The target is a transposase IS204/IS1001/IS1096/IS1165 zinc-finger domain-containing protein from Streptomycetaceae.

Target sequence: MRFTTVLKSLVGCEQAVPEDAWFDEEAQVMVVAVRPRSRARRRCGICRSRCPRFDAGAGRRRWRHLDAVGLQLFLEADAPRVSCERHGVVVAAVPWARLRFPRGAEGCRT

Starting antibody Fv, with heavy (HC) and light (LC) chains each numbered sequentially: VH: EVQLVESGGGLVQPGGSLRLSCAASGFPFYLLRLHWVRQAPGKGLEWVAEFNLLIGRTYYADSVKGRFTISADTSKNTAYLQMNSLRAEDTAVYYCARIIHFYRGGGRIRVAAYWGQGTLVTVSS VL: DIQMTQSPSSLSASVGDRVTITCRASQSISDYLAWYQQKPGKAPKLLIYSADTLQSGVPSRFSGSRSGTDFTLTISSLQPEDFATYYCQQNKDTPWTFGQGTKVEIK

Modelled complex:
Amino acid sequence: MRFTTVLKSLVGCEQAVPEDAWFDEEAQVMVVAVRPRSRARRRCGICRSRCPRFDAGAGRRRWRHLDAVGLQLFLEADAPRVSCERHGVVVAAVPWARLRFPRGAEGCRT
Amino acid sequence: EVQLVESGGGLVQPGGSLRLSCAASGFPFYLLRLHWVRQAPGKGLEWVAEFNLLIGRTYYADSVKGRFTISADTSKNTAYLQMNSLRAEDTAVYYCARIIHFYRGGGRIRVAAYWGQGTLVTVSS
Amino acid sequence: DIQMTQSPSSLSASVGDRVTITCRASQSISDYLAWYQQKPGKAPKLLIYSADTLQSGVPSRFSGSRSGTDFTLTISSLQPEDFATYYCQQNKDTPWTFGQGTKVEIK
Repeated sequence: MRFTTVLKSLVGCEQAVPEDAWFDEEAQVMVVAVRPRSRARRRCGICRSRCPRFDAGAGRRRWRHLDAVGLQLFLEADAPRVSCERHGVVVAAVPWARLRFPRGAEGCRT
Repeated sequence: EVQLVESGGGLVQPGGSLRLSCAASGFPFYLLRLHWVRQAPGKGLEWVAEFNLLIGRTYYADSVKGRFTISADTSKNTAYLQMNSLRAEDTAVYYCARIIHFYRGGGRIRVAAYWGQGTLVTVSS
Repeated sequence: DIQMTQSPSSLSASVGDRVTITCRASQSISDYLAWYQQKPGKAPKLLIYSADTLQSGVPSRFSGSRSGTDFTLTISSLQPEDFATYYCQQNKDTPWTFGQGTKVEIK
């Protein structure tokens, strides 16, 4: 079995590219580092409109994902800010999570 | 408890091959993050290779790249270091070490918290 | 590659002495530095990670500090069981380089 296939199955989001995985000993959780595909980058975290990047934000962030192999699983990625015409400077949307102000759908759909 | 046990060391002629084993227990093996570290007699520690089992990634020191290969058998909870085209300078005690991760100050810290006892490889005519 | 220059290469000290070992990185590695202790015939043992954090079970007489690219391991009151060789290792970037080691001998 290919390890990239396992990792993609754990993430379950086509717009998320898995980069690395490890066990966080302090938090006792599994972590998968991901990045968004280019089409999913630089979008408003409130409305998903395409926006210019503002800055790198507060660094990397974790999102709780579906549990795997009996462990809590988190996705970890950069959380840059973007400049939205409607909403100002906000954290960019990510394809694996619901918008900051939900619009009736959760993040990535298969 | 976490345990790592190396085996497979011995005497081999230059140009020969040898396969080291690192049998692991006490943690979920599919999460293994492993380093091979060697120590020539009377010398310091040298990182040789890194293996992330879950994603199948390997990284090798330039001194062994192309000659050494890491693999694993999940049914036996064992990682392997295949050493080919051995040279006298490969003579060392070889350790396998389990890497654990801490998250601090926005960064991931990787440390070798668990070590095996080592296995001696001697490359000599 | 990041080079780790460790000093001194050896030292002799008496029980109760304060011992200081220094490691310098050739470039910025932030706090991505660990210290290991190795006794003769044994595998290395993790003492300190993240430059200044003691690993569980390590006596409080051990401490680590950082100033820029200079890192220090201190043993505040040397004990007979502290006879060993000490190594620093950077874990910022591959290759994961070690310092050359410092042998501590008890007088």

All structures and binding effects here are computed, not measured.

The first mutant is HC L54F, in CDR-H2, where the leucine rests against the target's A21 and M30. Predicted recognition of the target is about equal to that of the starting design, which remains the template. The phenylalanine keeps those contacts and also reaches L7 and L10 on a target helix. There is apparently room for a ring, but little to gain from it.

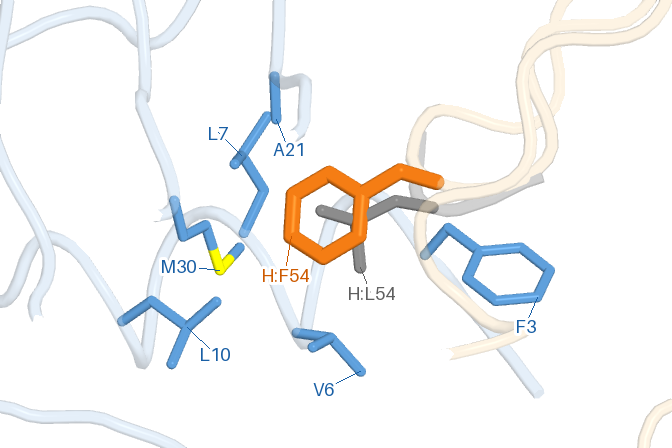
HC L54F near target L7, L10, A21 and M30, with the old side chain gray, the new one orange and the target blue. Dashes in these pictures mark polar contacts in a single prediction; the text counts only contacts that most of the models share.

HC G56R adds a side chain in the same loop, where glycine only grazes target F3. Given G56R, the model expects improved binding, and this mutant becomes the template. The arginine ends up near target R2, a like charge, which hardly explains the gain. HC L54 now also meets target W22, so the benefit may come indirectly from how the loop sits.

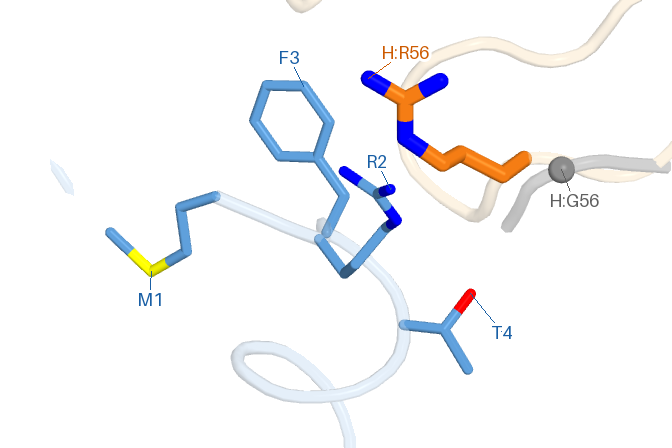
HC G56R beside target M1, R2, F3 and T4.

Next, HC Y30K is paired with HC Y103M. Y30, in CDR-H1, lies against target V69, while Y103, in CDR-H3, only brushes target D24, E26 and R62. This mutant's affinity is estimated to be higher than the template's, and both mutations are carried forward. K30 makes only glancing contact with V69, M103 settles against target E76, and HC I55 picks up target V6. Flexible side chains may fit these sites more easily than tyrosine rings, but neither mutation can be credited alone.

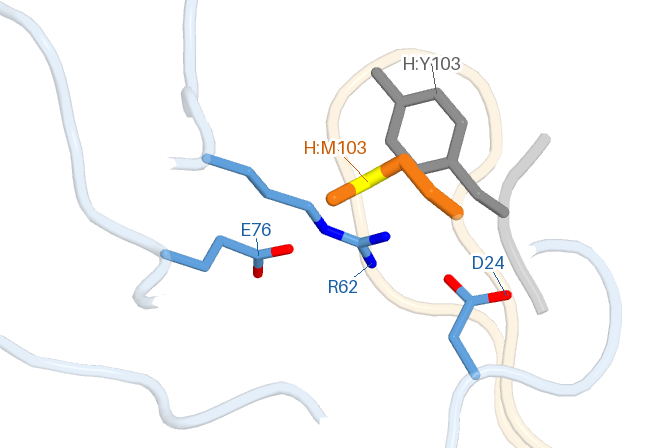
HC Y103M with target D24, R62 and E76.

HC R98G removes a CDR-H3 arginine that forms a salt bridge with target E25. The binder's predicted hold on the target is much weaker, and R98 stays. The model cannot place the mutant reliably, so there are no new contacts to read. Losing the charge pair is the likely cause, although glycine could also loosen the base of the loop.

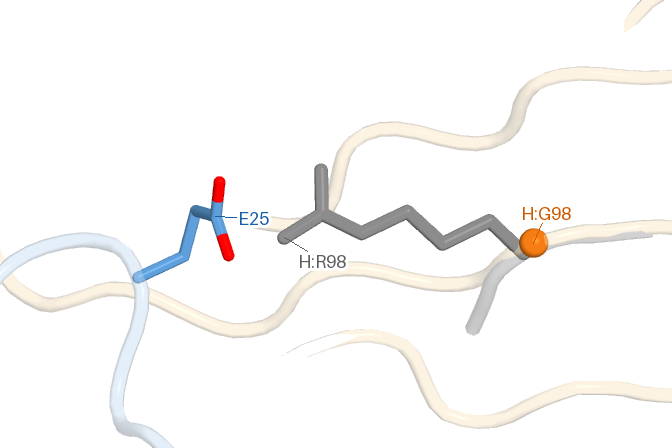
HC R98G and target E25, with the mutant laid onto the template's pose.

HC K30L and HC G106Y then change two residues that lightly touch the target, at V69 and R60 respectively. Computed recognition is far poorer than in the template, and neither mutation is kept. With no dependable pose, the damage cannot be apportioned. One possibility is that CDR-H3 needs the small size or backbone freedom of G106.

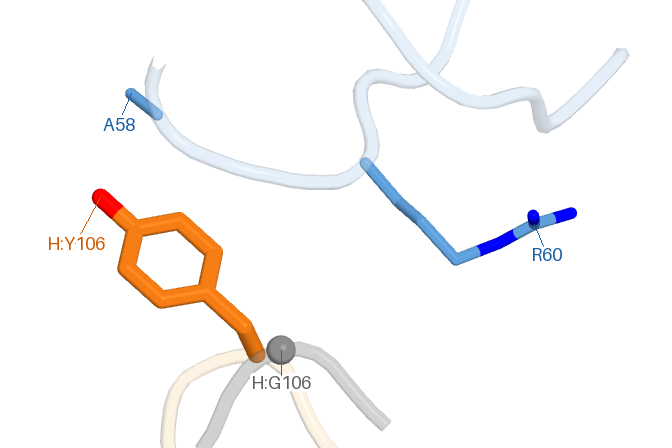
HC G106Y near target A58 and R60.

HC L54S puts a small polar residue where leucine now nestles against target A21, W22 and M30. Given L54S, the model expects greatly diminished binding, so the leucine is retained. The arrangement of this complex is uncertain. Since phenylalanine is tolerated here and serine is not, the position seems to need enough hydrophobic bulk to cover that nonpolar patch.

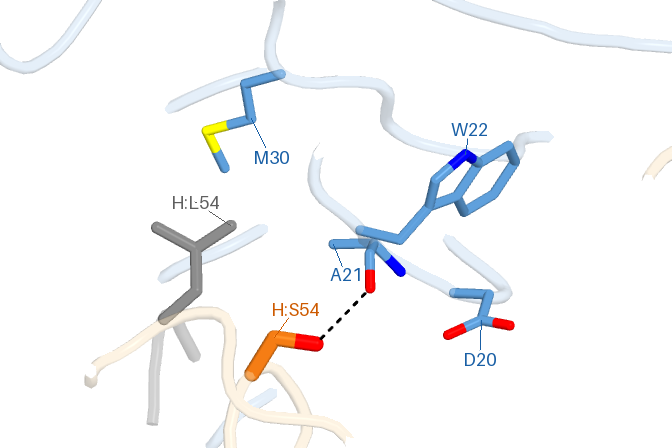
HC L54S with target D20, A21, W22 and M30.

HC K30Y and HC L31I alter neighbors in CDR-H1. K30 skims target V69, and L31 contacts target F23 and L71. The double mutant's affinity is estimated to be close to that of the template, which is left as it is. The restored tyrosine covers V69 and L71, I31 keeps only F23, and HC R57 loses a hydrogen bond to the backbone of target E19. These changes may simply offset one another.

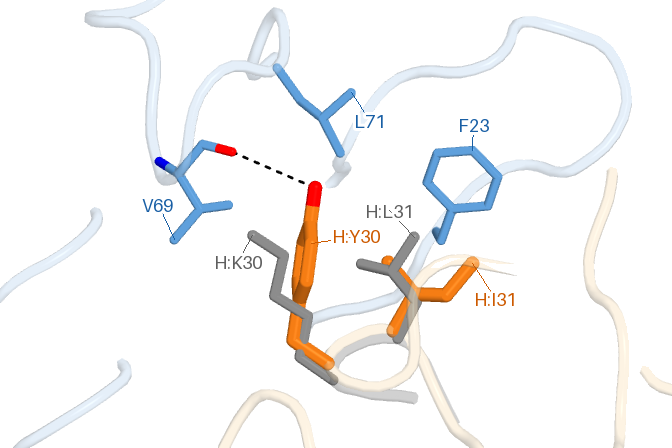
HC K30Y and L31I against target F23, V69 and L71.

HC L31I is then made alone, again replacing the leucine that touches F23 and L71. The binder's modelled hold is stronger, and this becomes the template. I31 stays on F23 while HC K30 takes over L71, although HC L54 leaves A21 and the bond from HC R57 to E19 is again lost. The branched isoleucine may let the lysine settle against the target loop. Comparison with the previous mutant suggests that, beside I31, lysine suits position 30 better than tyrosine.

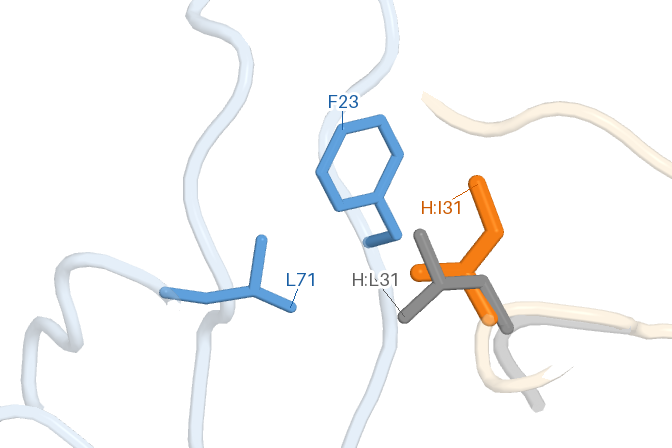
HC L31I with target F23 and L71.

HC R57F replaces a CDR-H2 arginine that leans on target F3. Predicted recognition is far poorer than in the template, and the arginine stays. Two aromatic rings might seem natural partners, yet F57 scarcely reaches F3, and HC L54 loses target W22. The long, flexible arginine probably fits against F3 in a way the rigid ring cannot, and its charge may suit the nearby target E19.

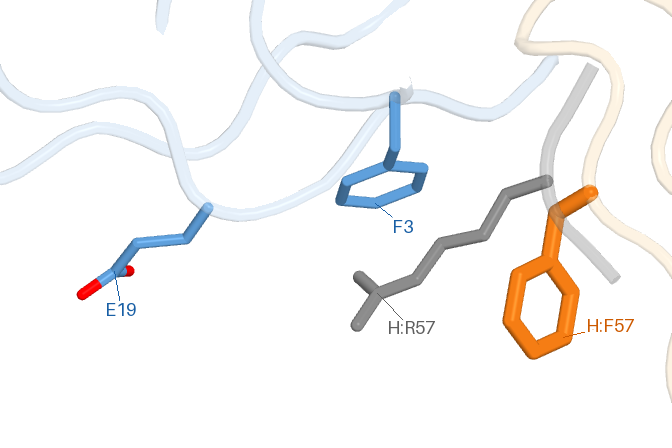
HC R57F near target F3 and E19.

HC R108N changes a CDR-H3 arginine that pairs with target D20 and lies against W22. Given R108N, the model expects diminished binding, and the template is unchanged. The asparagine keeps W22 and hydrogen bonds to target E76, but the salt bridge is gone. Elsewhere, HC L54 regains A21, HC M103 gains a backbone hydrogen bond with D24 and contact with R62, and HC K30 loses L71. The added contacts apparently do not make up for the charge pair.

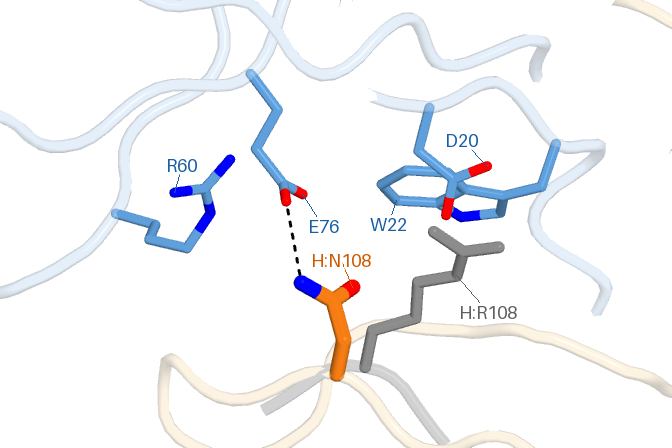
HC R108N among target D20, W22, R60 and E76.

HC M103R replaces a methionine that by now only brushes target D24, E26, R62 and E76. This mutant's affinity is estimated to be higher than the template's, and it is carried forward. The arginine hydrogen bonds to the backbone of target R60, despite sitting near the like charge of R62. A defined polar contact probably serves better than loose packing here, and the surrounding acidic residues may soften the repulsion.

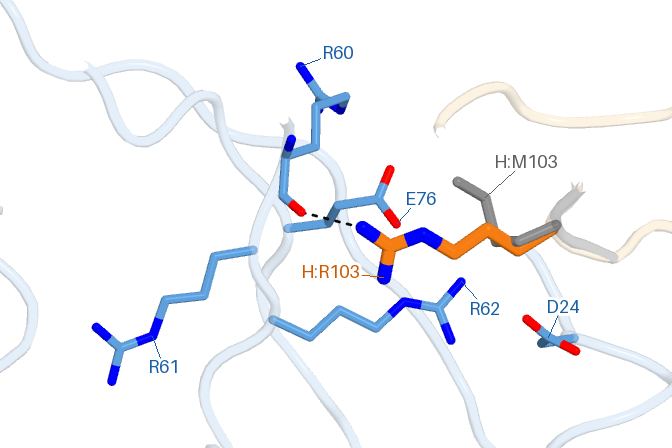
HC M103R with target D24, R60, R61, R62 and E76.

HC R98G comes up again on this template, where R98 still pairs with target E25. The predicted hold is much weaker, and the mutation is dropped. Once more no reliable pose emerges, suggesting that the intervening gains have not made this arginine dispensable.

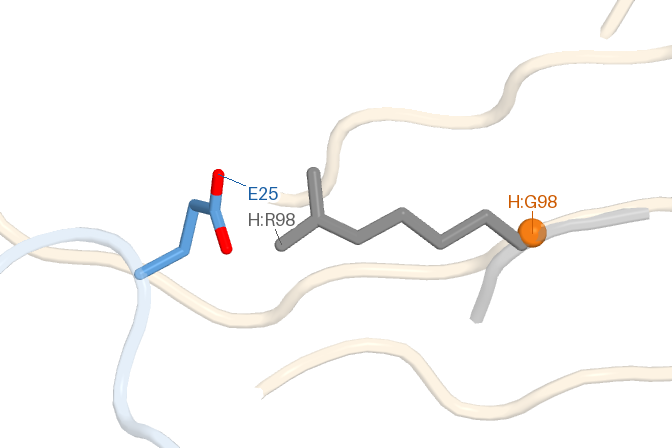
HC R98G and target E25, with the mutant superposed on the template's pose.

HC I31S shortens the side chain resting on target F23. Computed recognition is far poorer than in the template, so I31 remains. Serine still touches F23, but HC K30 loses both L71 and a hydrogen bond it has been making to the backbone of target V69. The isoleucine's bulk thus seems both to bury F23 and to position its neighbor.

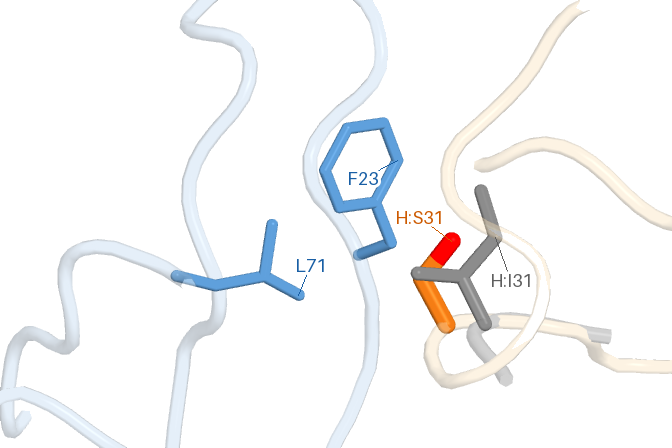
HC I31S with target F23 and L71.

HC R98Y is combined with HC F102L in CDR-H3, where R98 bridges to target E25 and F102 lies against target E26. Given this pair, the model expects greatly diminished binding, and neither is adopted. No trustworthy pose is found. The glycine mutants suggest that losing R98 could be enough, so the effect of F102L remains unknown.

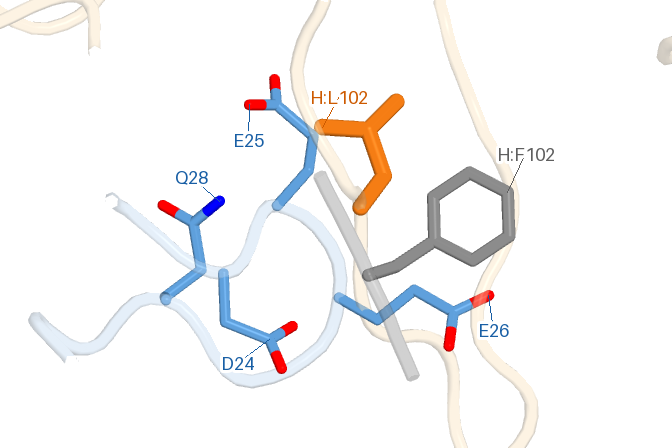
HC F102L near target D24, E25, E26 and Q28, with the mutant laid onto the template's pose.

The best design overall is the template that emerges from M103R. It carries HC Y30K, L31I, G56R and Y103R relative to the start, with the LC unchanged. It is predicted to bind far better than the starting design, and its modelled interface is confident.

Final sequence: VH: EVQLVESGGGLVQPGGSLRLSCAASGFPFKILRLHWVRQAPGKGLEWVAEFNLLIRRTYYADSVKGRFTISADTSKNTAYLQMNSLRAEDTAVYYCARIIHFRRGGGRIRVAAYWGQGTLVTVSS VL: DIQMTQSPSSLSASVGDRVTITCRASQSISDYLAWYQQKPGKAPKLLIYSADTLQSGVPSRFSGSRSGTDFTLTISSLQPEDFATYYCQQNKDTPWTFGQGTKVEIK

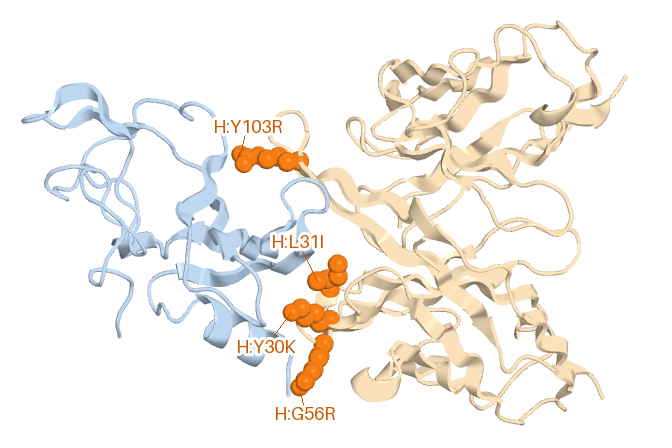
The final complex, with the target pale blue, the binder pale orange and the side chains that differ from the start as orange spheres.

For this target, the predictions favor an HC-led interface that sets positive charges against the acidic residues flanking W22 and F23. HC R98 pairs with target E25, while HC R108 and R33 pair with D20. Hydrophobic side chains belong beside them: isoleucine at HC 31 on F23, leucine or phenylalanine at HC 54 by M30, and HC I55 against the helix bearing F3, V6 and L7. Long, basic side chains are preferred around this core, with HC K30 along V69 and L71, HC R57 on F3 and HC R103 reaching the R60 backbone. Arginine is also favored at HC 56, for less clear reasons.

The predictions argue against removing the arginines at HC 98 or 108, shrinking HC 31 or 54 to serine, or putting phenylalanine at HC 57. Extra contacts alone do not ensure better predicted binding, and a nearby like charge does not rule it out.